# Shaping a nanobody against a thioredoxin domain-containing protein

Target sequence: MSGTTTVARKRTTRKTLLEPTSRETAEKYQAPRLEIPVTAERDHIEGPVNASLTLVEYGDYQCPYCGAAYPEVKKVQKELGSELRFVFRNFPLTNMHEHAMNAAETAEAASTQGKFWPMHDFLYEHQAALGDPSVALGYAKKLGLDTQRFEREIAQHMYQKRIKDDFMGGVRSGVNGTPTFYVNGVRHDEDAVAKALIEALNHTK

Starting nanobody (VHH): QVQLQESGGGLVQPGGSLRLSCAASGSIESYAGNGWYRQPPGKQREWVATILHDGFTIYADSVKGRFAISRDNAKNTVYLQMNDLKPEDTAVYYCNAFGERDSSWGQGTQVTVSS

Co-folded model of the target and the binder:
Amino acid sequence: MSGTTTVARKRTTRKTLLEPTSRETAEKYQAPRLEIPVTAERDHIEGPVNASLTLVEYGDYQCPYCGAAYPEVKKVQKELGSELRFVFRNFPLTNMHEHAMNAAETAEAASTQGKFWPMHDFLYEHQAALGDPSVALGYAKKLGLDTQRFEREIAQHMYQKRIKDDFMGGVRSGVNGTPTFYVNGVRHDEDAVAKALIEALNHTK
Amino acid sequence: QVQLQESGGGLVQPGGSLRLSCAASGSIESYAGNGWYRQPPGKQREWVATILHDGFTIYADSVKGRFAISRDNAKNTVYLQMNDLKPEDTAVYYCNAFGERDSSWGQGTQVTVSS
């Protein structure tokens, strides 16, 4: 997966420039922590709500780097099983990605009908189609959603405040790009590939 | 990925002012926004202020009314004007740029507010 390698190279280079090089200096370094706690009443959680390991992603459905990270997250979930809860939060880069807000609204509209995760997965698996609302609508029909409600809520921007709140929570938490991961509440500054994420999650166990 | 370099830190008495600069090696207009963060001695890095691509600014409660973030796209530079400085503002200050690609962090500049 060439996209995963590209994300890993960029983050590794930036980390090398900013990270301490001695043991004593390294012990003083503190990566940004997640400012907005994970809660079951607000967050989209895949896996057991009380899992011992927590992975939070701030992501953009139109971002190709988030698209490349999507299969890596699936590998992490498969490997760690019920030990992991995965949390996705919206970080749409609307100045760069003209369909990112609509895609986030699409996932949120599906969420209120109990289908956040199937729609979340579909949006990443079909990033090239994010500009054609008939594609997500067709999948909403397949999922058995009330599609008149689904379309109305998206057209009325009912979920934009929630999405903007996610964005601002990410800004406050030190999100430095999409995707940004927090491993047990600590921003993950290493490669966003399954091996590195699993190692980071297990290290903070 | 642009490189960022903070400057303008120093020692100042309570009530004083400093202006921090964050110079980028290239265009910052391609990013969704820019932010300032700080790490007080022995504490976690915390958010201070953000300026979005459209110019909208947001501040942490602890600095509202005292700090002002601004950006000069022609100079690829982000600024933090800090007024009415207090001892609790003592920290290493970092800037960033965030967007589609992993953003870079600056190297940090020390601000010390001491009577």
């Amino acid at each position: 997966m060439s996209g995963t390698t590209t994300v890993a190279r960029k983050r590794t280079t930036r980390k090398t420039l900013l990270e301490p090089t001695s043991r004593e200096t390294a012990e003083k370094y503190q990566a940004p922590r997640l400012e907005i706690p994970v809660t079951a009443e607000r967050d989209h959680i895949e896996g057991p709500v009380n899992a011992s390991l927590t992975l939070v992603e701030y992501g953009d459905y139109q971002c190709p780097y988030c698209g490349a990270a999507y299969p890596e997250v699936k590998k992490v979930q498969k490997e760690l099983g019920s030990e992991l809860r995965f949390v996705f939060r919206n970080f749409p880069l609307t100045n760069m990605h003209e369909h990112a807000m609509n895609a986030a609204e699409t996932a949120e509209a599906a969420s209120t009908q109990g289908k956040f995760w199937p729609m979340h997965d579909f949006l990443y698996e079909h990033q090239a189609a994010l500009g054609d609302p008939s594609v997500a609508l067709g999948y909403a029909k397949k999922l058995g959603l009330d599609t008149q409600r689904f379309e109305r809520e998206i057209a009325q921007h009912m979920y934009q405040k929630r999405i903007k709140d996610d964005f601002m929570g990410g800004v406050r938490s030190g999100v430095n790009g999409t995707p940004t991961f927090y491993v047990n509440g600590v921003r993950h500054d290493e490669d966003a590939v399954a091996k590195a994420l699993i190692e980071a999650l297990n290290h903070t166990k | 990925q642009v490189q960022l370099q903070e400057s303008g830190g120093g020692l100042v008495q309570p009530g004083g002012s400093l202006r921090l600069s964050c110079a980028a090696s290239g265009s910052i207009e391609s990013y969704a926004g820019n932010g300032w963060y700080r790490q007080p001695p022995g504490k976690q890095r915390e958010w201070v202020a953000t300026i979005l691509h459209d110019g909208f600014t947001i501040y942490a409660d602890s600095v509202k009314g005292r700090f002002a973030i601004s950006r000069d796209n022609a100079k690829n530079t982000v600024y933090l004007q800090m007024n009415d400085l207090k001892p609790e503002d003592t920290a290493v200050y970092y800037c960033n740029a965030f967007g589609e690609r992993d953003s870079s962090w600056g190297q940090g500049t020390q601000v010390t507010v001491s009577s």

The site on this thioredoxin domain-containing protein combines helices and loops. The target's helices present P64 and Y65, plus a mostly hydrophobic face made of F167, M168, V171 and R172. Its loops supply F91, L93, N95, M96, H97 and the stretch from G174 to T178.

At the start, the binder's CDR3 lies along these loops, its CDR1 meets target N95, and its CDR2 and framework cover the hydrophobic face. Numbering is sequential along each chain and follows no antibody scheme.

Every structure and binding outcome here is computed, and none is measured. Each round applies swaps to the baseline, the best design so far.

## Round 1: Y31F/G99S/D102E

When Y31F/G99S/D102E is modeled, the complex is strongly destabilized. In the baseline, the backbones of binder Y31 and G99 hydrogen bond to target N95 and T178 respectively, while binder D102 has no lasting partner. The variant cannot be placed reliably, so we cannot tell which swap does the damage.

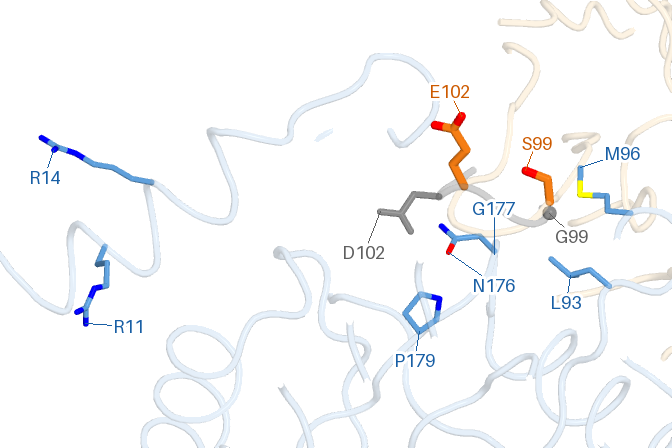
G99S and D102E near target L93, M96 and N176, with old side chains gray, new ones orange and target residues blue. Only one of the repeated predictions is pictured each time, with dashes for its possible hydrogen bonds; the text counts only contacts that most of the models share.

## Round 2: G99R

When you put G99R into the binder, predicted affinity falls sharply. The glycine pairs its backbone with that of target T178, whereas the arginine variant yields no dependable complex. Glycine takes little room and allows unusual backbone angles, and either property may matter here.

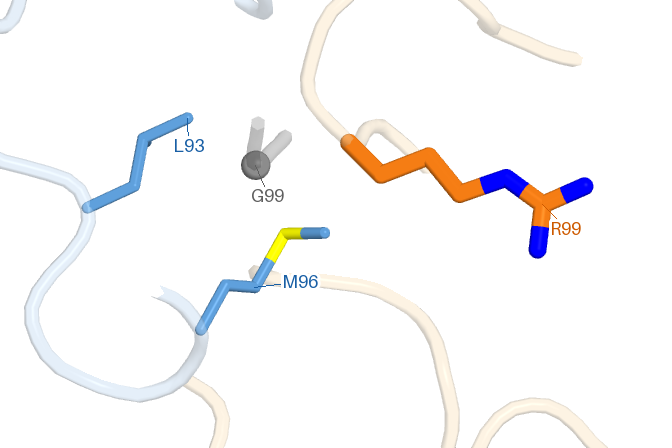
G99R beside target L93 and M96.

## Round 3: F98W/R101K/D102P

Our model estimates that F98W/R101K/D102P greatly boosts binding, and this becomes the baseline. Binder W98 keeps the phenylalanine's contacts with target F91, F167 and N176, though not V171. Binder K101 rests on target Y65 as the arginine did, and P102 meets target N176, where the aspartate had no steady partner.

The binder repositions, gaining hydrogen bonds from its N96 to target N176 and from its E100 backbone to target T178, while its Y37 and S103 lose theirs. A broader ring and a proline-stiffened loop plausibly improve the fit, but neither is tested alone.

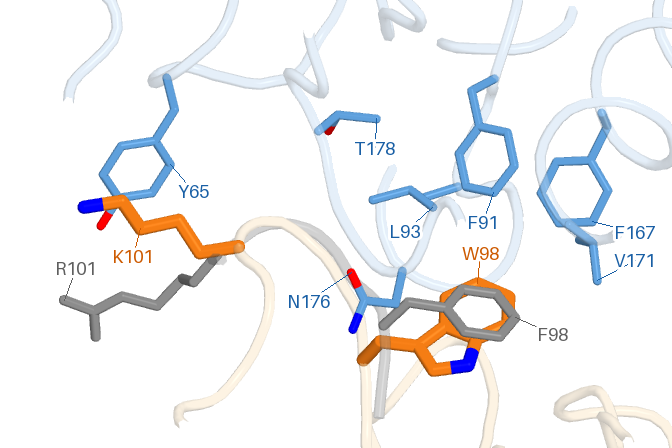
F98W and R101K with target Y65, F91, F167 and N176.

## Round 4: F56N

Once F56N is introduced, the nanobody is predicted to bind more tightly, and the swap is carried forward. In CDR2, F56 leans on target M168, while N56 makes no stable contact. The contacts do not explain this gain, but the ring appears dispensable.

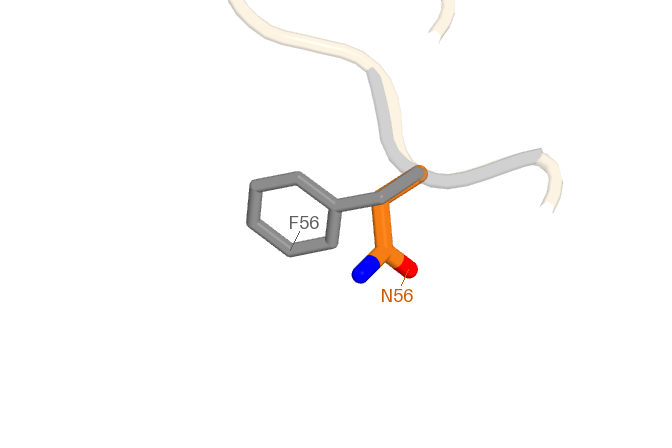
F56N, with the old binder laid onto the new pose and no target residue near enough to draw.

## Round 5: Y31H/N96H/E100S

For Y31H/N96H/E100S, the predicted binding outlook is strongly negative. Baseline E100 lies against target C63, P64, Y65, M96 and H97, hydrogen bonding to H97 and, through its backbone, to T178. Binder Y31 and N96 bond to target N95 and N176 respectively. No credible complex emerges for the variant. Serine may be too short to replace glutamate, though the other swaps could share the blame.

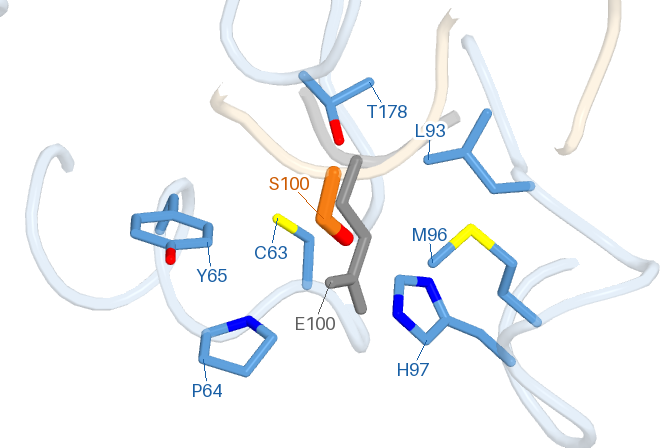
E100S among target C63, P64, Y65, M96 and H97.

## Round 6: G99R

When G99R is modeled on the current baseline, the complex is destabilized. Arginine reaches target M96, but the backbone bond to target T178 disappears, the binder moves, and its E100 leaves target C63. The side chain seems to be accommodated only by disturbing CDR3.

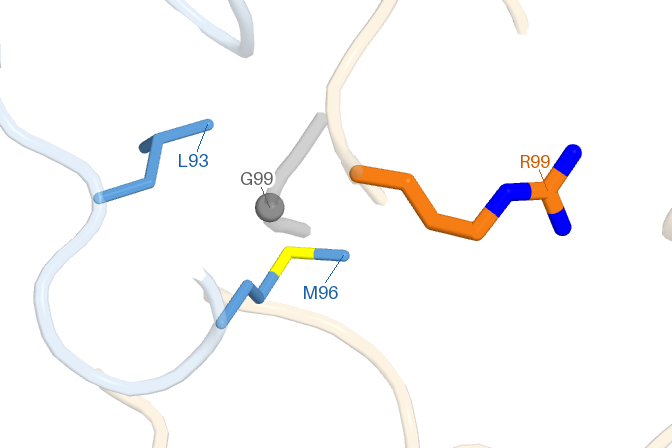
G99R next to target L93 and M96.

## Round 7: N34I

When you put N34I into the binder, predicted affinity roughly holds, and the baseline stays. Neither residue at this CDR1 position steadily touches the target. Elsewhere, binder W98 gains target V171 and the binder's Y59 backbone bonds to target R172. Notice that binder G99 loses its bond to target T178 at no net cost.

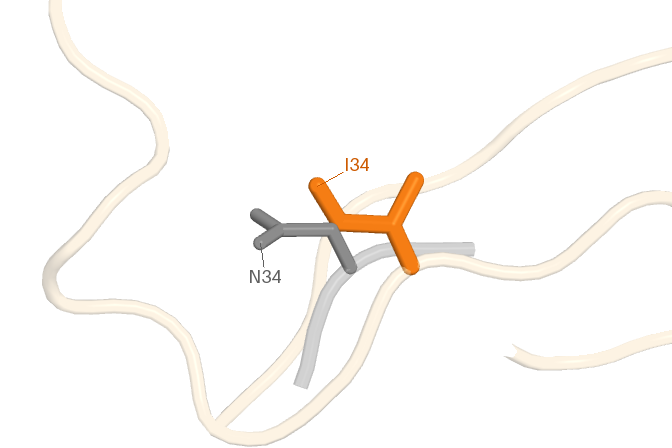
N34I, with no target residue close enough to draw.

## Round 8: H53N/G99F

Our model estimates that H53N/G99F greatly diminishes binding. In CDR2, H53 contacts and hydrogen bonds to target N95, which N53 only grazes. The backbone of binder F99 pairs with target N176 instead of T178, and the shifted binder loses the bond from its N96 to target N176. Either swap could contribute.

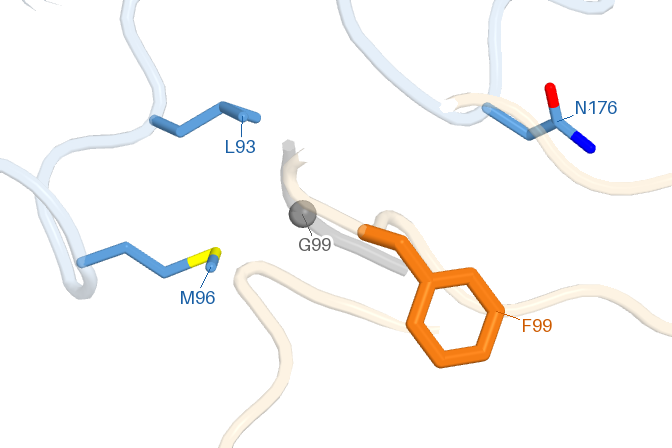
G99F with target L93, M96 and N176.

## Round 9: G99V

Once G99V is introduced, the nanobody is predicted to be a much weaker binder. Its backbone again switches from target T178 to N176. CDR2 suffers too: L52 leaves target F167, and H53 loses its bond to target N95. Even a modest side chain at position 99 apparently displaces other parts of the interface.

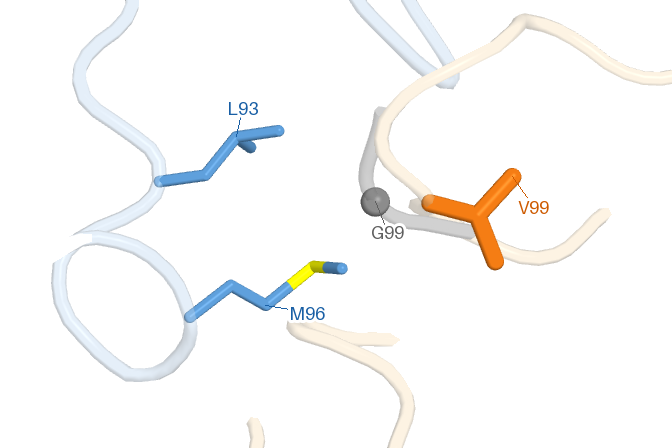
G99V beside target L93 and M96.

## Round 10: S30T/N96T/G99N

The computed binding outlook for S30T/N96T/G99N is negative. Hydrogen bonds from the binder's S30 backbone to target N95, and from its N96 to target N176, fade to glancing contacts. Binder N99 touches target M96 in place of bonding to T178, and the binder shifts. This resembles round 6, although the threonines may add to the loss.

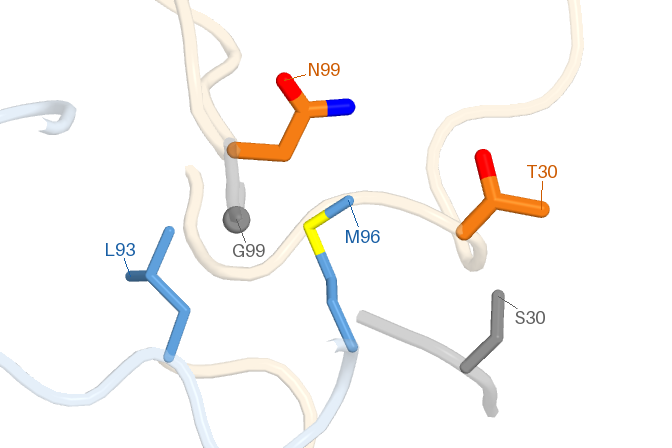
G99N and S30T, shown with target L93 and M96.

## Round 11: K101R

When K101R is modeled, the complex is essentially unaffected, so K101 stays. Both long, positive side chains lie against target Y65. This reversal suggests that the gain in round 3 comes from F98W, D102P or both.

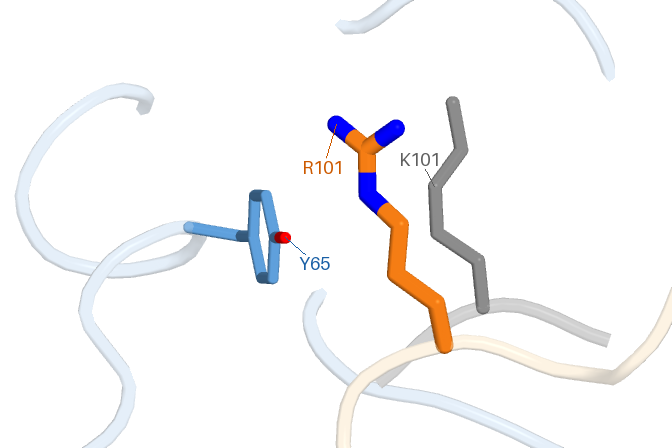
K101R beside target Y65.

## Round 12: N96Y/G99D/K101L

When you put N96Y/G99D/K101L into the binder, expected affinity falls steeply. Binder Y96 touches target N176 without the asparagine's hydrogen bond, and D99 trades the bond to target T178 for contact with target M96. Binder L101 still meets target Y65. As the binder moves, its H53 bond to target N95 also breaks. The new packing seems a poor substitute for the original geometry.

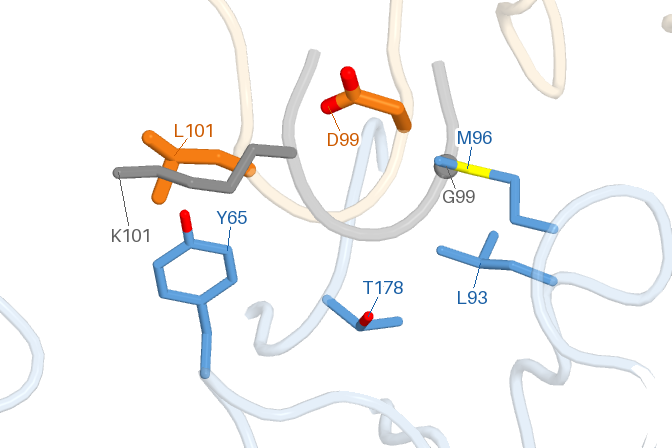
G99D and K101L with target Y65, L93, M96 and T178.

## Round 13: A32S/I58V

Our model estimates that A32S/I58V diminishes binding. In CDR1, alanine's nonpolar contact with target L93 gives way to a serine hydrogen bond with target N95. In CDR2, the shorter V58 meets target V171 and R172 instead of M168. Binder N96 also loses its bond to target N176. Lost hydrophobic packing may outweigh the new bond, but the swaps cannot be separated.

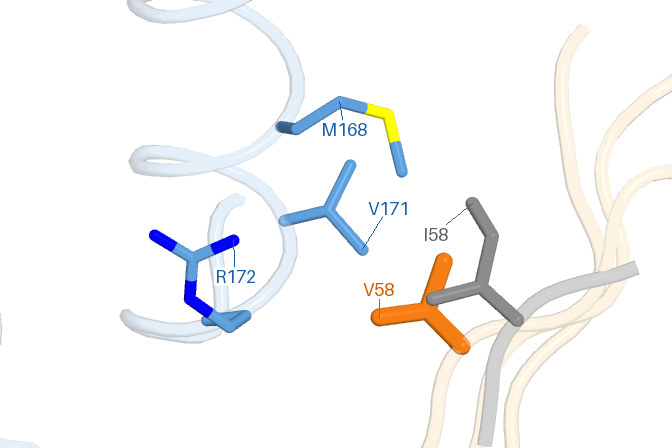
I58V with target M168, V171 and R172.

## Round 14: Y31L/G99D

Once Y31L/G99D is introduced, the modeled binder becomes far weaker. Binder L31 keeps the backbone bond to target N95, while D99 switches its backbone partner from target T178 to N176. In the altered pose, binder H53 and N96 lose their hydrogen bonds. Earlier rounds make G99D the likelier cause.

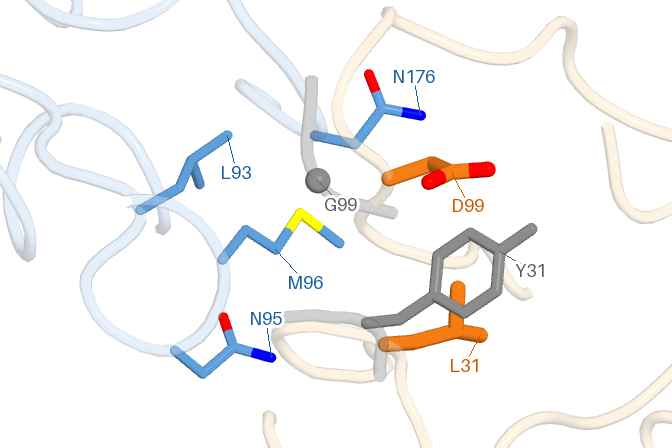
G99D and Y31L with target L93, N95, M96 and N176.

## Round 15: S30Y/E100R/P102V

For S30Y/E100R/P102V, the predicted outlook is very unfavorable. The swaps replace the binder's serine at target N95, its glutamate at target H97 and its proline at target N176, and no trustworthy pose results. Reversing the charge and adding bulk at the closely surrounded position 100 is a plausible cause, though not an isolated one.

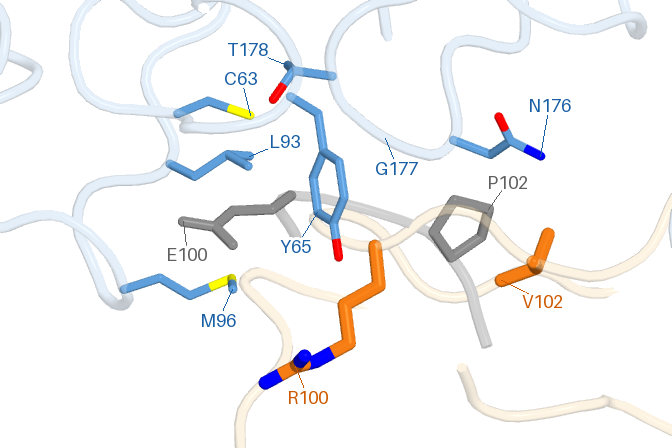
E100R and P102V near target C63, Y65, M96 and N176.

## Round 16: I58L

When I58L is modeled, the complex is about as stable as before, and I58 stays. Leucine keeps the contact with target M168 and adds V171. This hydrophobic patch seems to accept either shape of an equally sized side chain.

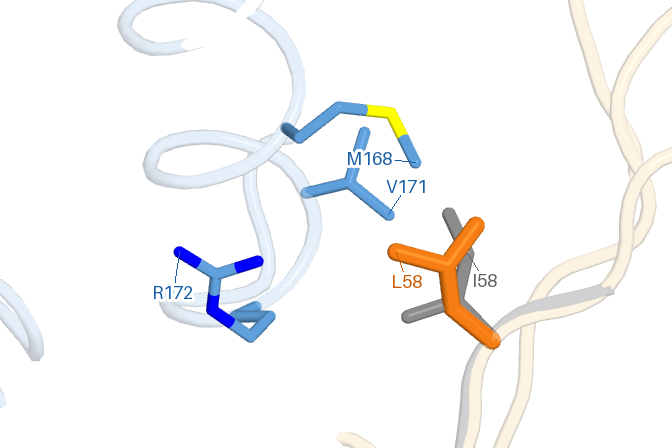
I58L by target M168, V171 and R172, with the old binder laid onto the new pose.

## Round 17: L52S

When you put L52S into the binder, predicted affinity drops a long way. Leucine sits against target F167, while serine finds no lasting partner. The binder shifts, and its H53 and N96 lose their bonds to target N95 and N176. A small polar group probably cannot cover the aromatic ring and hold CDR2 in place.

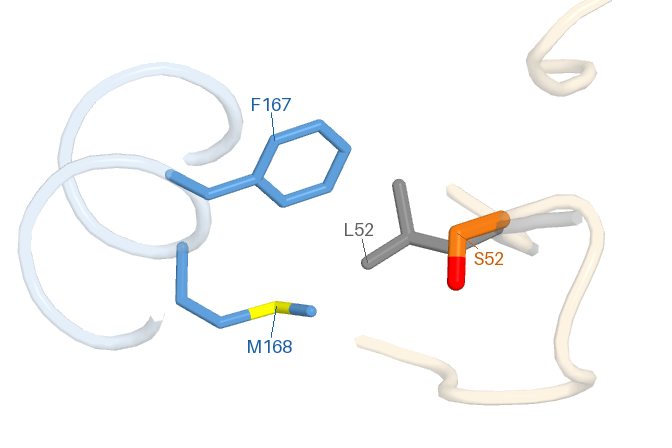
L52S by target F167 and M168, with the old binder laid onto the new pose.

## Round 18: N34I/N56T

Our model estimates that N34I/N56T boosts binding, and both swaps are kept. Binder I34 remains without a steady contact, and T56 just brushes target M168. The pose adjusts so that binder W98 gains target V171, while binder H53 and G99 lose their hydrogen bonds. Since N34I alone is neutral, the gain points to N56T or to the combination, though so faint a contact hardly explains it.

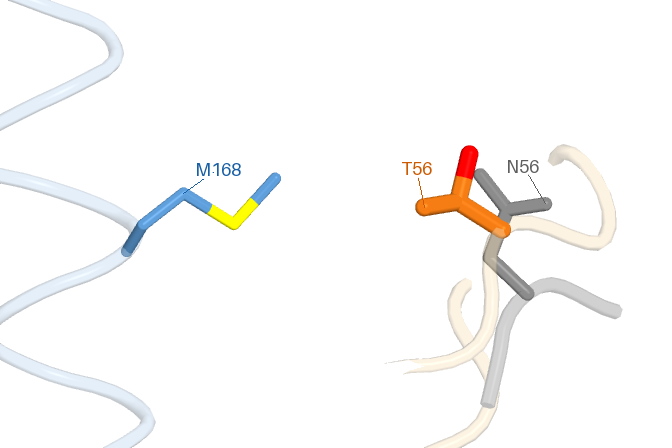
N56T beside target M168.

## The resulting design

The best design comes from round 18. It carries N34I/F56T/F98W/R101K/D102P and is predicted to bind far better than the start, with a confidently modeled interface.

Final sequence: QVQLQESGGGLVQPGGSLRLSCAASGSIESYAGIGWYRQPPGKQREWVATILHDGTTIYADSVKGRFAISRDNAKNTVYLQMNDLKPEDTAVYYCNAWGEKPSSWGQGTQVTVSS

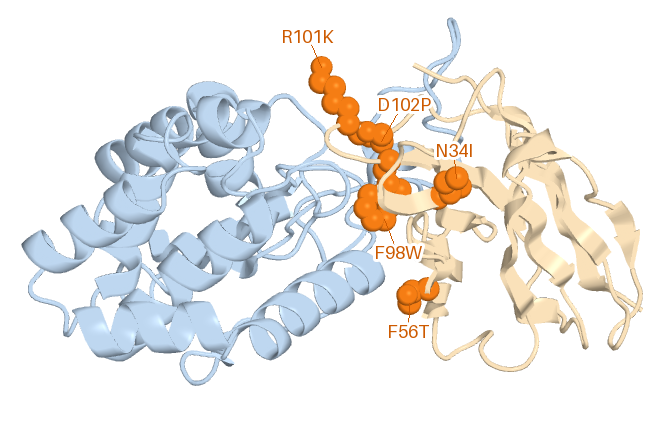
The whole final complex, with the target pale blue, the binder pale orange and side chains that differ from the start as orange spheres.

## What this target wants

The predictions favor an interface centered on the binder's CDR3. Aromatic W98 covers target F91, F167 and V171, while N96 hydrogen bonds to target N176 and P102 rests against it. Binder E100 fits between the target's C63 to Y65 segment and its M96 and H97. Binder position 101 takes lysine or arginine against target Y65. The preferences at binder positions 96, 98, 100 and 102 rest on combined swaps, so they are less certain.

Binder position 99 favors glycine, as every design that replaces it fares worse. Its small size or backbone freedom probably matters more than its bond to target T178, which the best design lacks.

On the target's helical face, the predictions favor hydrophobic binder residues: leucine at 52 and isoleucine or leucine at 58. Position 56 does better with a small polar residue than with phenylalanine. Around this core, the binder's S30 and Y31 backbones bond to target N95. In the framework, which no swap tests, W47 covers target V171 and D61 forms a salt bridge with target R172.

The predictions argue against adding a side chain at binder position 99, making 52 small and polar, or disturbing N96 and E100. In these models, a new contact is worth little if it displaces the packing already in place.